# Mutating a minibinder against a DUF2922 domain

A phenylalanine in a loop of the target sat at the center of this binding site, with side chains from two binder helices gathered around it. The target was a DUF2922 domain-containing protein from a Syntrophomonadaceae bacterium, and the binder was a 94-residue miniprotein.

Target sequence: MARVLEMRFKNASGSTVNLRLSEVKDPFTESEVSALMDHIMGRNIFSSSGGDYIAKDSARIITTETTNLDLI

Starting binder: DSDLDFSFDVDDVDIESAEDAPEFLREEFRKVVAKAKTEEEFERLEREQKRNAQKLFVKAVKKFGISISDFMEMIEELASFMEEAREEFERRNQ

The predicted pose of the binder on its target:
């Protein structure tokens, strides 16, 4: 089972941009995710084609299950 | 995904630990300072490295499985290195 933390921001052009993290170690809380997003914006260390990240939009965990079929 | 513009190919970067990611980018920002001749050129190259930093940090989390806390530490390190590069560029252009 694969879990992806998707964090969504608004950039300077007004578009929504996604930052997706797979394989994050250990369980984490909404509070920790919110703080991470604040650090990303506040330190202004990332950018997109539409400019810097200027606001938090949303976050979610995307879970994907894969079942391999036995082919004969 | 073709939405990133690279001065180097992030897929070719060989890091051995999560902390290598900010250290690698520190050297890349030093190259930005060495190459940039104008403020406009510095800002353009800096924005390119910020996009590269995003991809490299995402790669590090996937490869090494770091915690939210560790990721925040990587962010603070990179921010310090970016400030260092800006200050050095400004000193050089006096």
């Amino acid at each position: 089972m694969a879990r992806v933390l998707e964090m969504r921001f608004k950039n300077a052009s007004g578009s929504t941009v996604n930052l997706r993290l797979s394989e994050v170690k250990d369980p984490f809380t909404e509070s920790e995710v919110s703080a991470l997003m604040d650090h990303i914006m506040g330190r202004n260390i990332f950018s997109s084609s539409g400019g810097d990240y200027i606001a938090k939009d949303s976050a979610r965990i995307i879970t994907t299950e894969t079942t391999n079929l036995d082919l004969i | 995904d073709s939405d990133l513009d690279f001065s180097f190919d992030v897929d070719d970067v060989d890091i051995e630990s999560a902390e290598d990611a900010p250290e690698f980018l520190r050297e890349e920002f030093r190259k930005v300072v060495a190459k940039a001749k104008t403020e406009e050129e510095f800002e353009r190259l800096e924005r390119e490295q910020k996009r590269n930093a995003q991809k490299l940090f995402v790669k590090a989390v996937k490869k090494f499985g770091i915690s939210i806390s560790d990721f925040m530490e990587m962010i603070e390190e990179l921010a310090s290195f970016m400030e260092e590069a800006r200050e050095e560029f400004e000193r050089r252009n006096q």

The structures and binding effects described here are a computer model's plausible estimates, and none was measured.

That phenylalanine was the target's F46. The binder's helix 2 lay against its loop and reached strand residues L19 and L21, while helix 3 covered the target helix bearing L36, H39 and R43. Each step mutated the best design so far, initially the starting binder, and was compared with it.

## Step 1: E83K

The binder's E83, in helix 3, had no consistent contact with the target. Reversing its charge left predicted affinity essentially unchanged, and the mutation was not kept. K83 found no steady partner either, which probably explains the indifference.

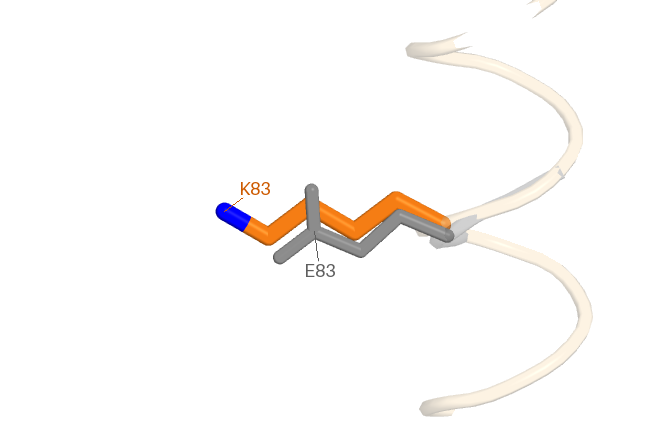
E83K, with no target residue near enough to draw; close-ups show the old side chain in gray, the new in orange and target residues in blue. Each close-up shows one of several predicted models, with close polar atoms joined by dashes; the description keeps to bonds found in a majority of the models.

## Step 2: A53E and V61L

In binder helix 2, A53 rested on the target's F46, and V61 on L21 and V24. The double mutant came out far behind in the prediction and was discarded. The model could not place it reliably, so there were no new contacts to read. A charge beside F46 or crowding by the leucine could have been responsible.

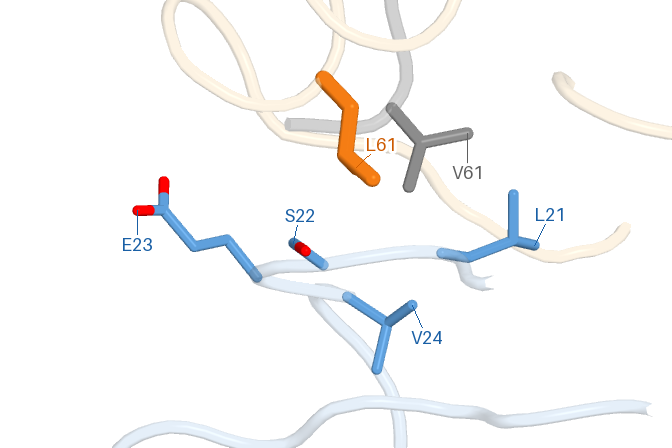
V61L beside target residues L21, S22, E23 and V24.

## Step 3: G65V

G65, in the binder loop between helices 2 and 3, only grazed the target's E23 and K25. Valine made no real difference to predicted binding, so glycine stayed. V65 did pack against both residues, but contact with these charged, flexible side chains apparently offered little.

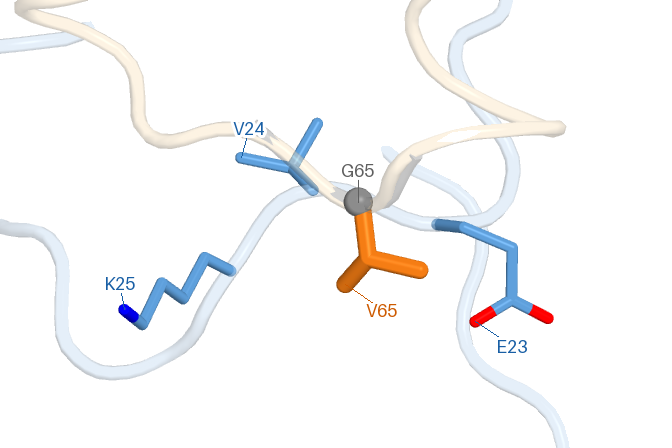
G65V with target residues E23, V24 and K25.

## Step 4: A53L and M72V

The binder's A53 touched target F46, while M72 in helix 3 lay across A35, L36 and H39. Together the mutations were predicted to destabilize the complex, and both were dropped. L53 added contact with I45, V72 no longer reached A35, and the binder's M82 lost I45. Leucine may have crowded the loop, or valine may have suited the helix poorly; their effects could not be separated.

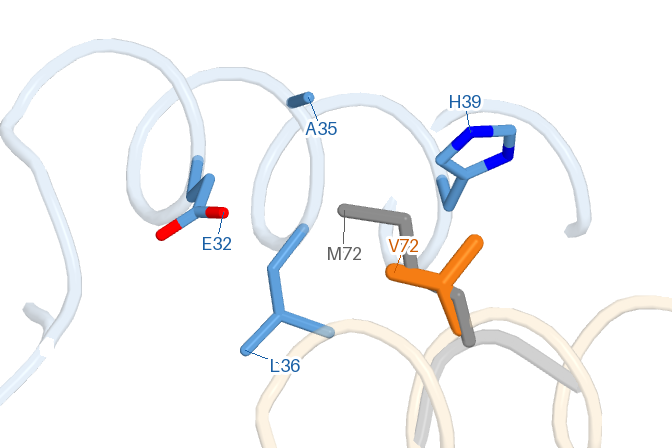
M72V facing target residues E32, A35, L36 and H39.

## Step 5: K62A

The binder's K62, in helix 2, brushed the target's S22 and E23. With alanine there, the design came out level in the prediction and was not adopted. A62 was just as marginal a contact, suggesting that the lysine had contributed little.

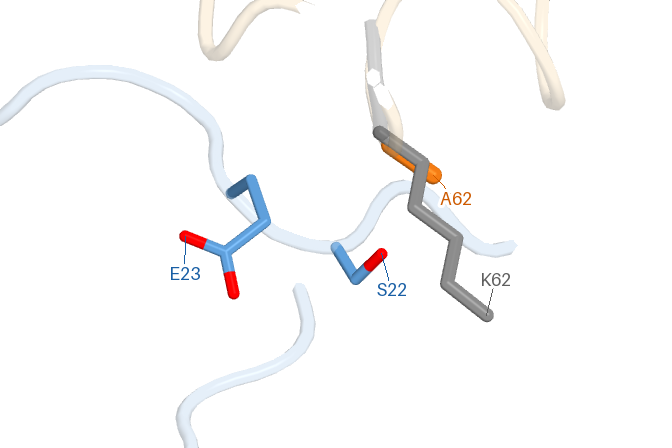
K62A near target residues S22 and E23.

## Step 6: K62R and G65K

These binder positions had only slight contact with the target, K62 with S22 and E23, and G65 with E23 and K25. Predicted affinity hardly moved, and neither mutation was retained. R62 stayed peripheral, K65 formed a salt bridge with E23, and the binder's S67 met K25. Salt bridges at an interface's edge often gain little because water competes for both charges, which may have applied here.

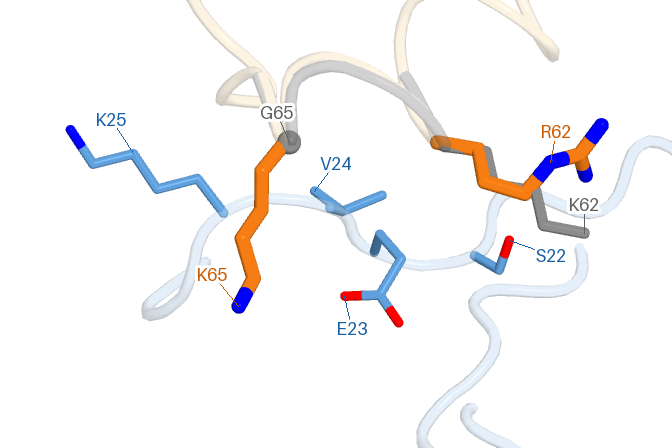
G65K and K62R alongside target residues S22, E23, V24 and K25.

## Step 7: Q54L and K62M

Q54 in binder helix 2 packed against the target's L19 and F46 and hydrogen-bonded to Y53, whereas K62 skimmed S22 and E23. The pair was predicted to diminish binding sharply and was rejected. L54 kept the packing but could not make the hydrogen bond, M62 remained marginal, and the binder's K50 lost its packing on N44. Position 54 was the likelier cause, since position 62 had tolerated other residues.

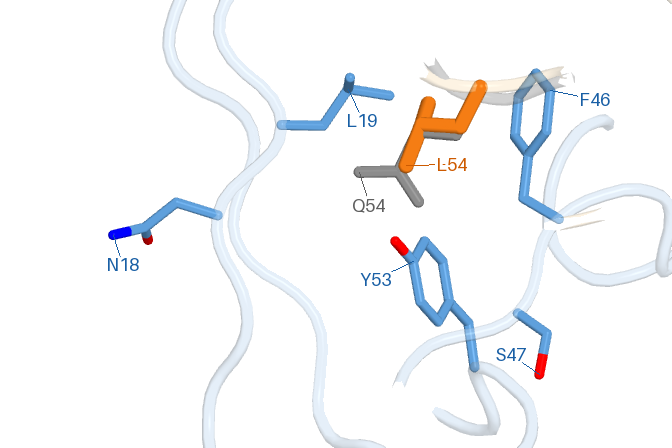
Q54L among target residues N18, L19, F46, S47 and Y53.

## Step 8: R51M

R51, in binder helix 2, lay against the target's S47 and S48. Predicted affinity increased with methionine, and this became the best design so far. M51 kept those contacts and extended to S49. A flexible, uncharged side chain may have settled on the serine loop more easily than arginine, whose charge had no salt-bridge partner there.

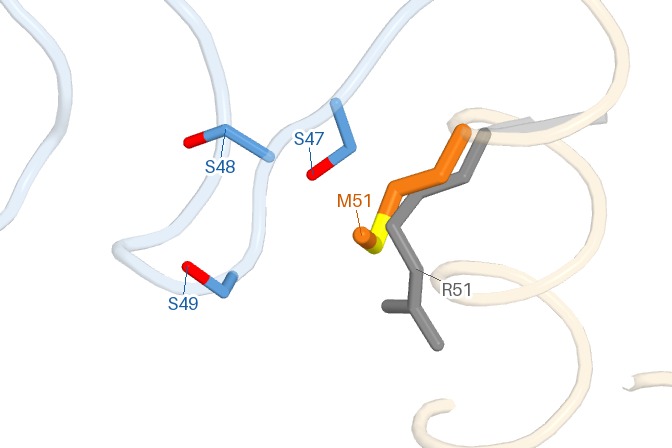
R51M against target residues S47, S48 and S49.

## Step 9: V58F

The binder's V58, in helix 2, scarcely reached the target's L19, R20 and L21. The phenylalanine variant came out behind in the prediction and was set aside. F58 packed against all three, plus M7 and F46, but the binder's I68 lost V24 and its I75 lost I40. The ring may have won its contacts by wedging the surfaces apart elsewhere.

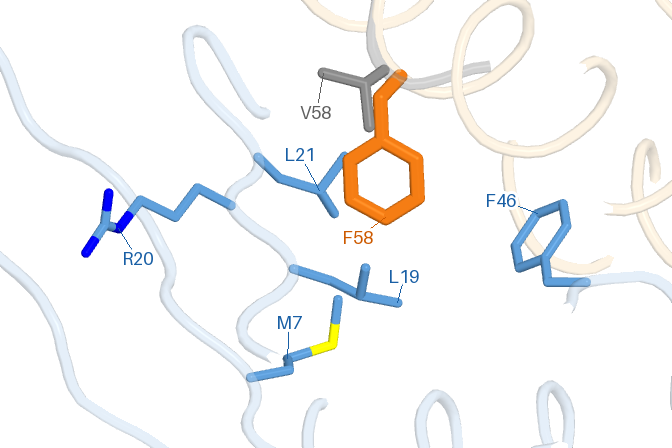
V58F with target residues M7, L19, R20, L21 and F46.

## Step 10: I68K

I68, in binder helix 3, sat on the target's hydrophobic V24, F28 and L36. Lysine left the predicted stability of the complex about the same and was not carried forward. K68 kept F28, hydrogen-bonded with D26 and the P27 backbone, and formed a salt bridge with E32. Meanwhile the binder's Q54 lost Y53 and its V61 lost V24. Polar gains seemed to offset the losses.

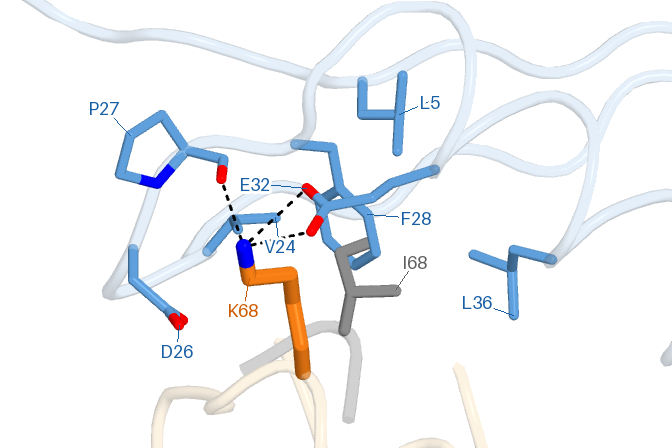
I68K amid target residues L5, V24, D26, P27, F28, E32 and L36.

## Step 11: Q54E

The binder's Q54 now packed against target L19, F46 and Y53, still hydrogen-bonding to the tyrosine. Predicted affinity was similar with glutamate, so glutamine remained. E54 preserved all of these interactions, presumably because it has nearly the same shape and can also accept a hydrogen bond.

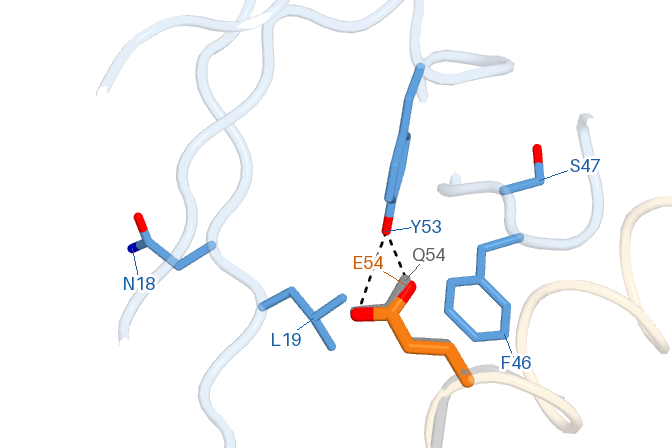
Q54E surrounded by target residues N18, L19, F46, S47 and Y53.

## Step 12: I66Q

I66, in the binder loop, made a backbone-to-backbone hydrogen bond with the target's K25. Predicted affinity decreased with glutamine, which was not kept. The bond survived, but the binder's V61 lost contact with V24. Isoleucine may have been supporting the binder's own loop, though the contacts did not establish this.

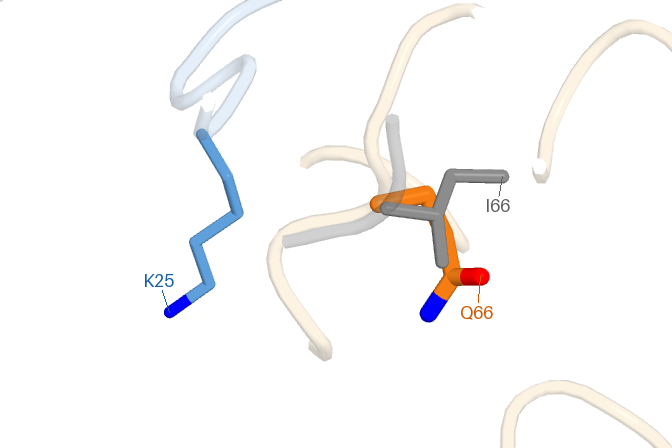
I66Q next to target residue K25.

## Step 13: Q54L

Leucine, this time alone, replaced the binder glutamine that touched target L19, F46 and Y53. The mutation was predicted to destabilize the complex severely and was discarded. L54 retained L19 and F46 but lost Y53 entirely. That hydrogen bond had also vanished in step 10 without a net penalty, so leucine's branched, nonpolar tip was probably a poor fit in itself.

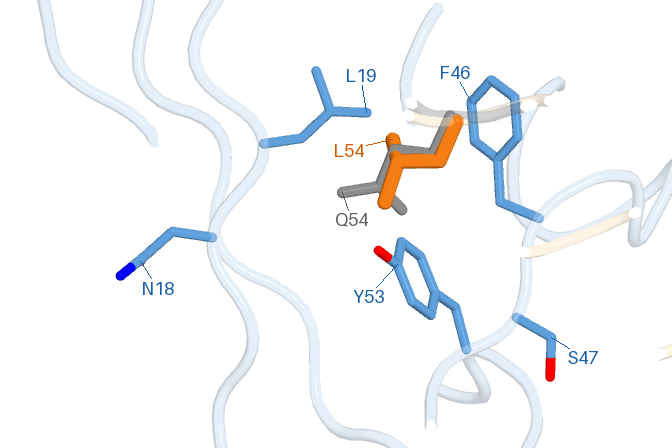
Q54L with target residues N18, L19, F46, S47 and Y53.

## Step 14: L78F

L78 in binder helix 3 leaned on the target's I45. Predicted affinity was lower with phenylalanine, so leucine stayed. F78 still touched only I45. In helix 2, K62 gained target S22, but K50 lost packing on N44, M51 lost S49, and Q54 lost its bond to Y53. The ring may have nudged that helix out of place.

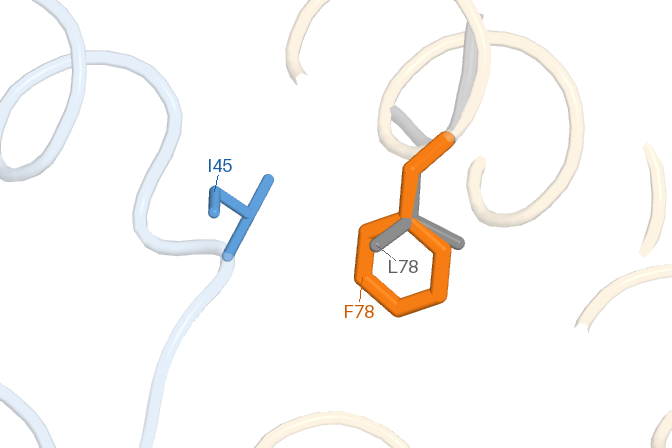
L78F against target residue I45.

## Step 15: A79L

The binder's A79, also in helix 3, lay against the target's R43. Leucine was predicted to diminish binding and was dropped. L79 additionally reached I45, but the binder's I75 lost R43, and its K50 lost both the packing on N44 and a salt bridge with D52. A small residue probably allowed a closer approach.

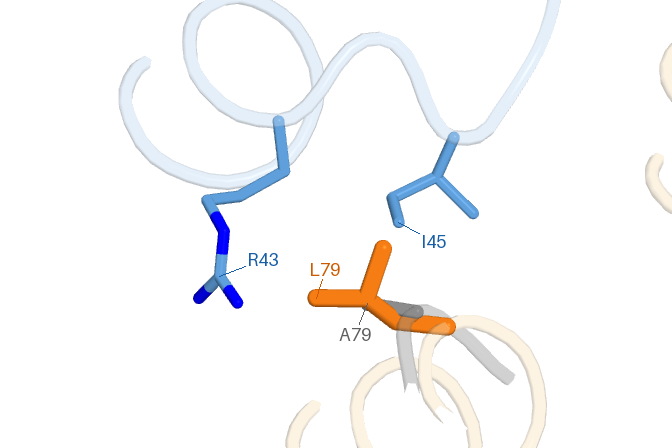
A79L beside target residues R43 and I45.

## Step 16: F57G and M82Y

F57 in binder helix 2 packed against target F46, and M82 in helix 3 against I45. This combination fell far behind in the prediction and was rejected. G57 made no stable contact, Y82 kept I45 and hydrogen-bonded to its backbone, and the binder's K50 lost its salt bridge with D52. Trading an aromatic ring for helix-weakening glycine was a plausible cause, but neither mutation was tested alone.

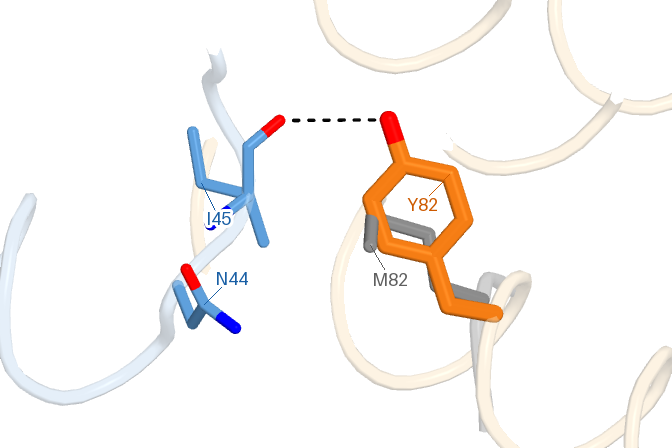
M82Y near target residues N44 and I45.

## Step 17: I66Y

The binder's I66 held target K25 through its backbone. With tyrosine, predicted affinity was much lower, and isoleucine stayed. The backbone bond again persisted, while the binder's V61 lost L21 and its K50 lost packing on N44. Like glutamine, tyrosine may have disturbed the loop where a compact hydrophobic residue fitted.

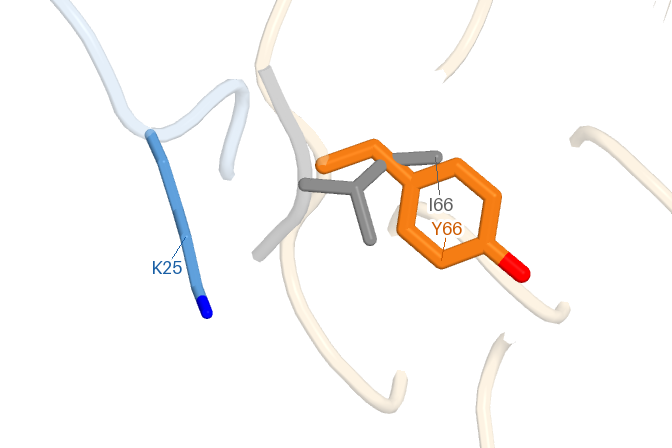
I66Y next to target residue K25.

## Step 18: M72K and E76D

In binder helix 3, M72 covered the target's A35, L36 and H39, while E76 packed against and hydrogen-bonded to H39 and formed a salt bridge with R43. The pair was predicted to boost binding, and both were carried forward. K72 kept L36 and H39, and D76 kept both polar interactions. The binder's F57 gained I45 and its I75 gained F46, although Q54 lost Y53 and I68 lost V24. The helices may have settled more closely around the target loop, but neither mutation could be credited alone.

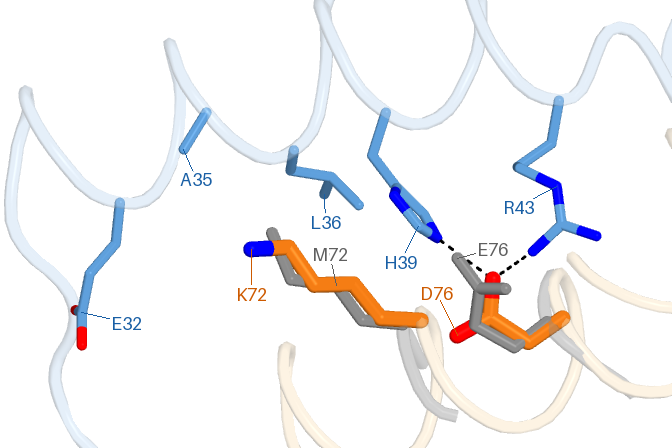
M72K and E76D facing target residues E32, A35, L36, H39 and R43.

## The resulting design

The best design overall carried R51M, M72K and E76D. It came out far ahead of the starting binder in the prediction, with a confidently modelled interface.

Final binder: DSDLDFSFDVDDVDIESAEDAPEFLREEFRKVVAKAKTEEEFERLEREQKMNAQKLFVKAVKKFGISISDFKEMIDELASFMEEAREEFERRNQ

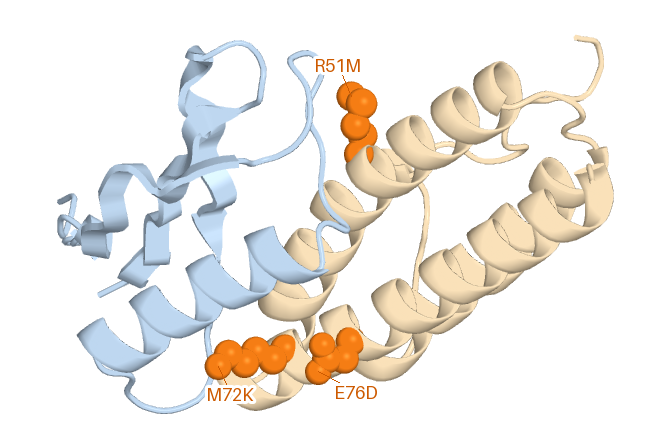
The whole final complex, with the target in pale blue, the binder in pale orange and the side chains that differ from the start as orange spheres.

## What the predictions favor

The favored design covered the target's I45 and F46 with hydrophobic binder residues: A53, F57, F71, I75 and L78. V61 covered target L21 and V24, and I68 covered F28 and L36, though lysine served about equally at 68. Polar anchors surrounded this core, with binder K50 engaging the N44 backbone and D52, D76 engaging H39 and R43, and E83 also pairing with R43 in the final model.

The predictions favored methionine over arginine at binder position 51, glutamine or glutamate at 54, isoleucine at 66, and lysine at 72 together with aspartate at 76. Positions 62, 65 and 83 tolerated substitution without gain. The predictions argued against leucine at 54, glutamine or tyrosine at 66, and the bulkier residues tried at 58, 78 and 79, where added size came with lost contacts elsewhere.